A nanobody against a response regulator receiver domain

The target was a response regulator receiver domain-containing protein from Sphingobacteriaceae, with the sequence: MKKLIYVLEDDEDIRDILSIFFSDFDLEVKTFEDIKGFKEVMEISIPDLYILDINLPDGSGLDLADCIAAKDSTKNIPILLMSAHMNTQDISDSKFIKGFIQKPFDLYFMKEKVMELLAAS

The starting nanobody was: QVQLQESGGGLVQPGGSLRLSCAASGRIIGIKIPSWFRQAPGKEREFVAVASEVLIPPFYADSVQGRFTVSRDDAKNTVYLQMNSLKPEDTAVYYCAIKPSTSGVGSGLYWGQGTQVTVSA

Folding the sequences together gives this model.
Amino acid sequence: MKKLIYVLEDDEDIRDILSIFFSDFDLEVKTFEDIKGFKEVMEISIPDLYILDINLPDGSGLDLADCIAAKDSTKNIPILLMSAHMNTQDISDSKFIKGFIQKPFDLYFMKEKVMELLAAS
Amino acid sequence: QVQLQESGGGLVQPGGSLRLSCAASGRIIGIKIPSWFRQAPGKEREFVAVASEVLIPPFYADSVQGRFTVSRDDAKNTVYLQMNSLKPEDTAVYYCAIKPSTSGVGSGLYWGQGTQVTVSA
Repeated sequence: MKKLIYVLEDDEDIRDILSIFFSDFDLEVKTFEDIKGFKEVMEISIPDLYILDINLPDGSGLDLADCIAAKDSTKNIPILLMSAHMNTQDISDSKFIKGFIQKPFDLYFMKEKVMELLAAS
Repeated sequence: QVQLQESGGGLVQPGGSLRLSCAASGRIIGIKIPSWFRQAPGKEREFVAVASEVLIPPFYADSVQGRFTVSRDDAKNTVYLQMNSLKPEDTAVYYCAIKPSTSGVGSGLYWGQGTQVTVSA
């Protein structure tokens, strides 16, 4: 079975690039441009990895990560965060957040992280 | 309303070089996501390279990394693929795919018609 990745990112260029990138690795990706669309499927389909932008037009990816961690069905699914601005004080000692990707990003680094996390799941 | 024309393919000996061009025309302001794909006879189309302002550095498939370089000339709305140290395994039809900067016309990637590259002793 292909591994499934959910990507929550409001920038269409980033969504397009990640779709191109993941197509080369035999991975299934579903992208969402806002939290509202993400939440419509959150209880229906569980991915193997979440990739969340922190700043979204309708809220915070950090708050969404907390929601994911609070549910038994999703609390063990790894989360990667994406941000143009990282503030370590805003990202406390959460054990379900497995890494951070700074924008503009290095897809070689992202590939390494994604493959590591999908192999552990 | 965007049209792509690839050129620069041809027959070359192993170890040789070719430079592919992809000229974008129509109602565009610029190029946001230049990318290249290729398809060998009897095989599925595969990713070669992608560049964007949101990526540092550009991303290349493992099979071409270090040998191929994507670049662009914004004044000409043209994308290039410099192919060095060519191998018989690089024989394929090469396609450019770009996301143009346009004013609300078309979304996603526009594809060229392809140009043949043949690497043969």

The site spanned helical surfaces and the loop P104 to D106. Target residues I14, I17, I20, F21, F105, L107 and Y108 offered a largely hydrophobic surface, accompanied by K111 and the acids E12, D13, D16, D24 and D106. The nanobody met it chiefly through CDR2, helped by CDR1, CDR3 and the framework. Residues are numbered sequentially along each chain, not by an antibody convention.

All structures and outcomes were computed predictions, with no binding measurement behind them. Each candidate was made from, and compared with, the incumbent, the best design so far.

The first candidate carried S52T in CDR2, and predicted binding was reduced. Serine and threonine both lay against target I17, while nanobody Q65 traded packing on target Y108 for a hydrogen bond. These contacts did not explain the loss.

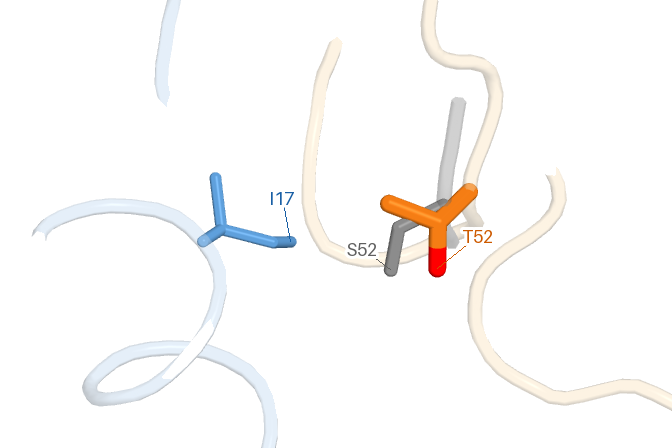
S52T beside target I17, with the old side chain gray, the new one orange and the target residue blue. The close-ups each come from a single predicted structure, whose polar contacts are dashed; the discussion ignores those that don't recur across predictions.

With L55Y in CDR2, the modelled interaction became far weaker. Leucine had nestled against target I17, F105 and L107, whereas the tyrosine candidate could not be placed reliably. The larger, hydroxyl-bearing ring probably fitted this hydrophobic cluster poorly.

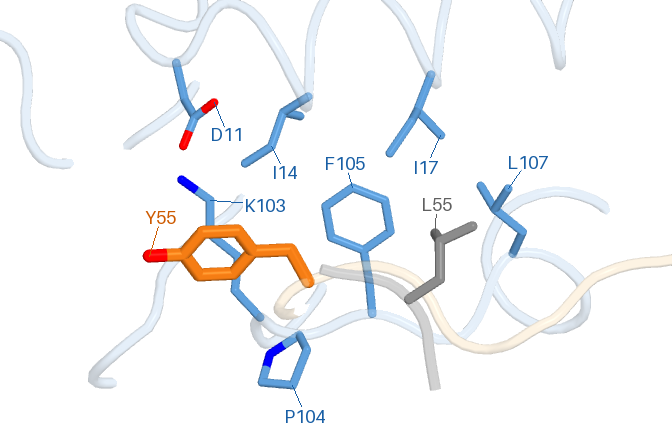
L55Y laid onto the incumbent's pose, with target I14, I17, F105 and L107 among the residues drawn.

I56T, also in CDR2, left predicted binding essentially unchanged and was not kept. Like isoleucine, threonine rested on target P104 and shared a backbone hydrogen bond with target F105, suggesting that a fully hydrophobic side chain was unnecessary here.

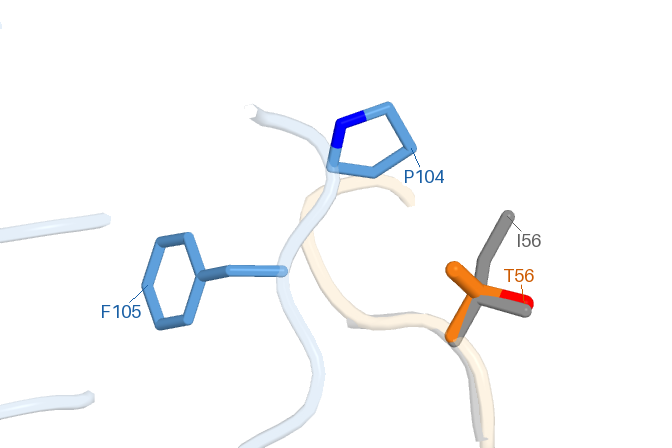
I56T with target P104 and F105.

In CDR3, L109W was predicted to be tolerated, without advantage. Tryptophan retained leucine's contact with target I20 and reached D16, but nanobody K99 lost its salt bridge to target D13. The changes may have offset each other, and the incumbent stayed.

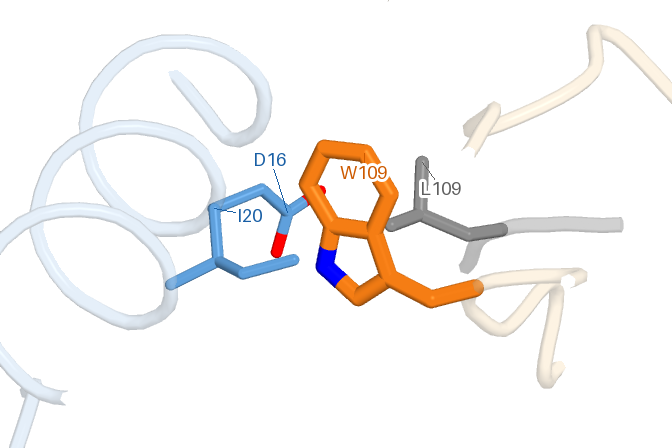
L109W with target D16 and I20.

Combining L55T, I56S and F59L in CDR2 gave much lower predicted affinity. The original residues had covered target I17, F21, P104, F105, L107 and Y108, and no dependable binding geometry emerged without them. Smaller side chains plausibly surrendered too much hydrophobic packing, though no single edit could be blamed.

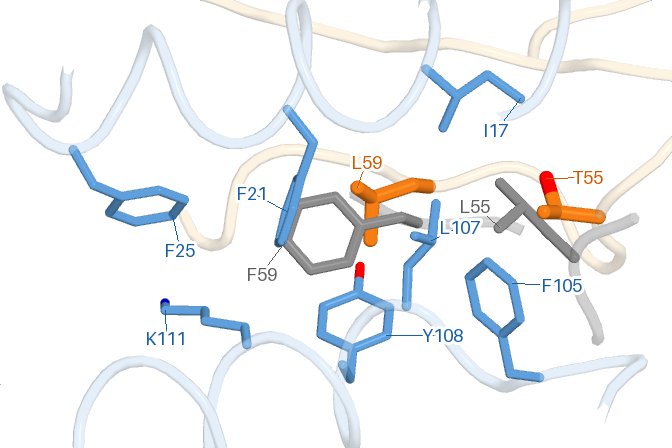
F59L and L55T with target residues including I17, F21, F105, L107 and Y108.

I56P reduced predicted binding. Proline only grazed target F105 and D106, losing both the P104 contact and the backbone hydrogen bond to F105. Nanobody V54 lost its own backbone bond to F105 too. Proline lacks an amide hydrogen and constrains the chain, which could explain why it disrupted a pairing that threonine preserved.

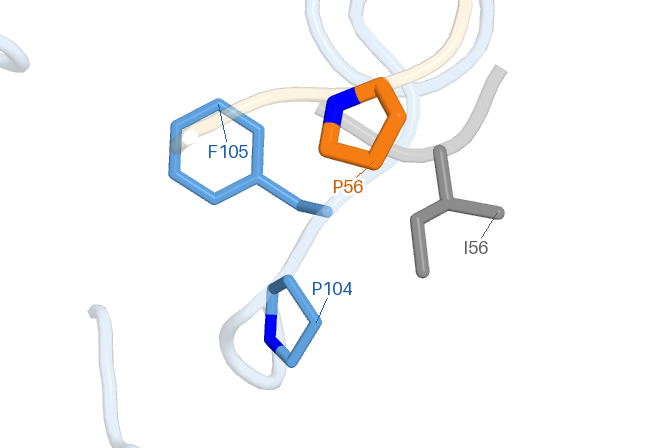
I56P with target P104 and F105.

V54D in CDR2 was predicted to be severely damaging. Valine had touched target I14 while bonding through its backbone to F105; with aspartate, the nanobody's placement was uncertain. The likely cost was stripping water from a carboxylate to set it against a nonpolar surface.

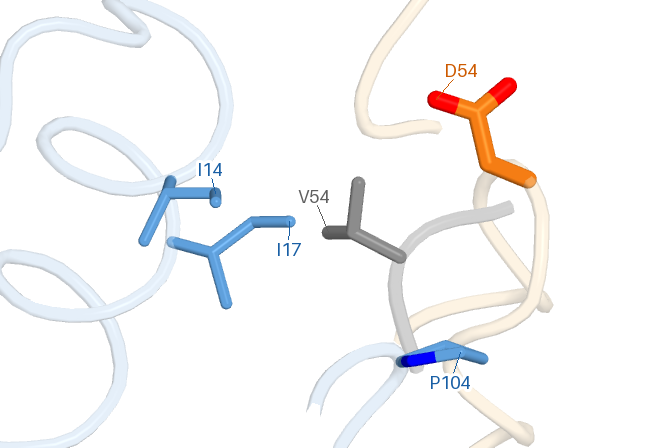
V54D superimposed on the incumbent's pose, with target I14, I17 and P104.

The next candidate joined I33E in CDR1 to S52G and F59L, and its modelled interaction was much weaker. Nanobody I33 had contacted target D13 and I17, S52 had met I17, and F59 had lain against F21, L107 and Y108. No trustworthy complex was obtained. Repulsion near D13 and lost packing were both plausible causes, but their effects were not separated.

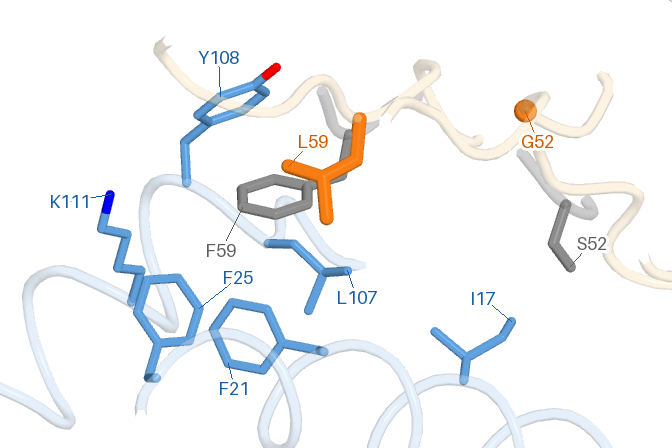
F59L and S52G laid onto the incumbent's pose, with target residues including I17, F21, L107 and Y108.

Predicted binding improved when K32R in CDR1 accompanied V54L and I56T, and this candidate replaced the starting design as the incumbent. Arginine maintained lysine's salt bridge to target D13. Leucine extended valine's packing from target I14 to D13 and I17, and positions 54 and 56 kept their backbone bonds to F105. Broader coverage by leucine may have helped, but only I56T had been tried alone, so the credit could not be assigned.

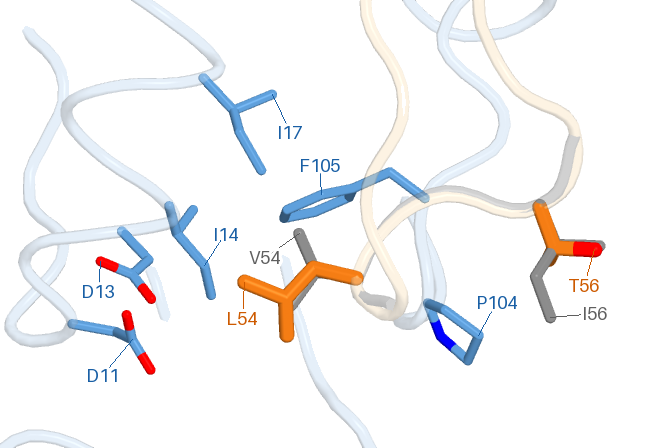
V54L and I56T with target D11, D13, I14, I17, P104 and F105.

On this background, L55E sharply lowered predicted affinity. Leucine's contacts with target I17, F105 and L107 gave way to an unresolved binding geometry. Charge probably suited this cluster badly, and together with the tyrosine and threonine candidates, the result suggested a need for a nonpolar side chain of about leucine's size.

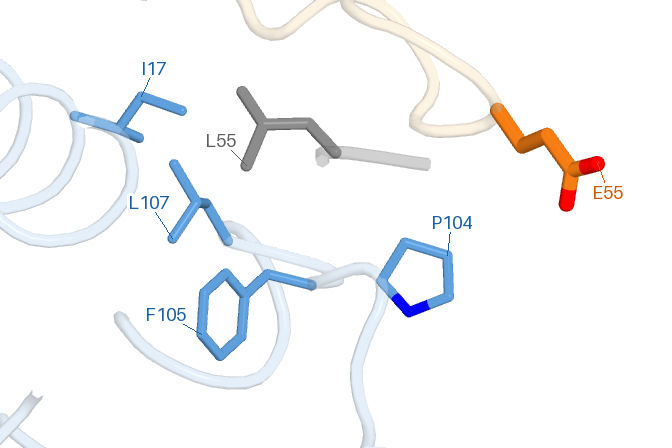
L55E superimposed on the incumbent's pose, with target I17, P104, F105 and L107.

P57R in CDR2 was predicted to be advantageous and was carried forward. Proline had only touched target Y108; arginine kept that contact and added a salt bridge to D106. Packing also appeared between nanobody S52, T56 and F59 and target I17, F105 and K111, respectively. The new charge pair was a likely contributor, perhaps alongside closer seating of the loop.

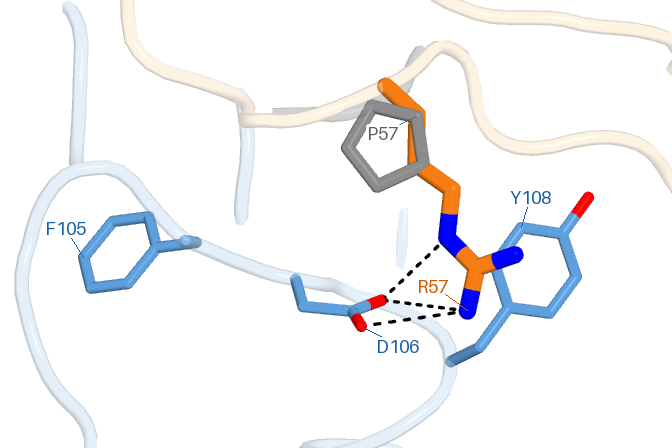
P57R with target F105, D106 and Y108.

L109W, tried on the new incumbent, again left predicted binding about unchanged. Tryptophan held on to target I20 and both touched and hydrogen-bonded to D16. However, nanobody R32, V50 and S52 lost packing against target D13, I20 and I17, respectively, although L54 gained a contact with I14. Gains and losses seemed to balance, and leucine was retained.

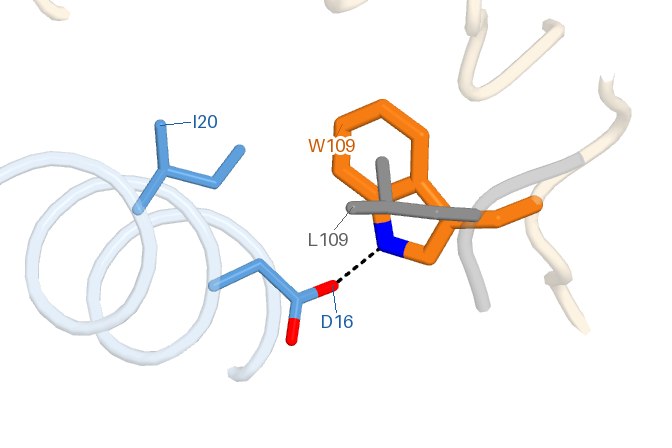
L109W beside target D16 and I20.

Together, L54A, R57S and L109K made the modelled interaction far weaker. Alanine kept the backbone bond to target F105 but touched I14 instead of D13 and I17. Serine made no lasting contact, forfeiting target D106 and Y108, while lysine still met I20. New contacts elsewhere, including a salt bridge from nanobody R32 to target E12, apparently did not compensate. Each edit's share remained unknown.

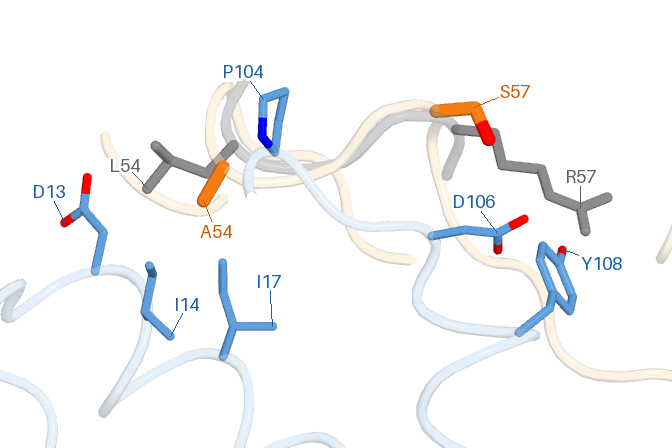
L54A and R57S with target D13, I14, I17, P104, D106 and Y108.

Predicted affinity was much lower for the candidate bearing L54V, T56P and L109W. Valine met target I14 in place of D13 and I17, proline lay against F105 and D106, and tryptophan covered D16 and I20. Positions 54 and 56 lost their hydrogen bonds to target F105, as did nanobody Y60 to Y108. The broken pairing echoed I56P and cast suspicion on proline, without isolating it.

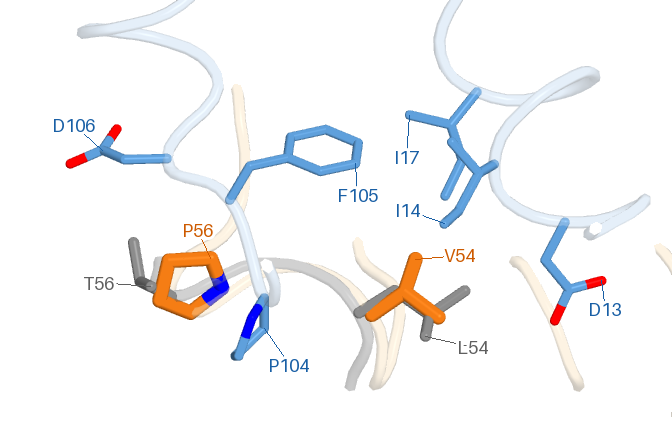
L54V and T56P with target D13, I14, I17, P104, F105 and D106.

P34I in CDR1 improved predicted binding and was kept. Neither residue made steady contact with the target, but neighbouring nanobody S35 came to rest on target I20. Replacing proline may have let the backbone settle differently, though the contacts left the cause uncertain.

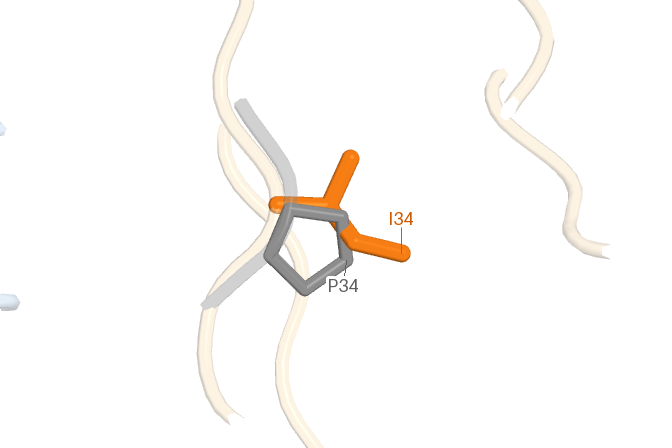
P34I, with no target residue near enough to be drawn.

The best design thus carried K32R, P34I, V54L, I56T and P57R. Its predicted binding was greatly improved over the start, and its interface was modelled with confidence. Its sequence was: QVQLQESGGGLVQPGGSLRLSCAASGRIIGIRIISWFRQAPGKEREFVAVASELLTRPFYADSVQGRFTVSRDDAKNTVYLQMNSLKPEDTAVYYCAIKPSTSGVGSGLYWGQGTQVTVSA

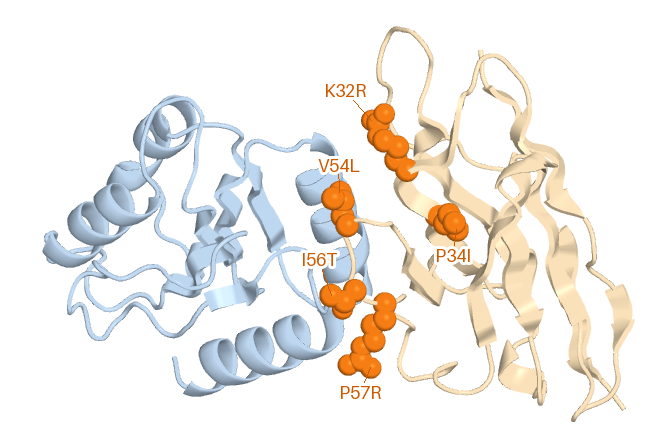
The final complex, with the target pale blue, the nanobody pale orange and side chains differing from the start as orange spheres.

The predictions favored a binder whose CDR2 covered the hydrophobic surface and paired with the backbone of target F105. That meant leucine at nanobody position 55, an aliphatic residue such as leucine at 54, and threonine or isoleucine at 56. Serine was preferred to threonine at 52. I33 and F59 supplied further packing, though neither was edited alone. Around this core, R32, K99 and R57 matched the target's acids, with the clearest evidence for R57 opposite D106. Isoleucine was favored over proline at 34, while 109 accepted leucine or tryptophan. The predictions argued against acids at 54 or 55, tyrosine at 55, proline at 56, and shrinking several interface side chains at once.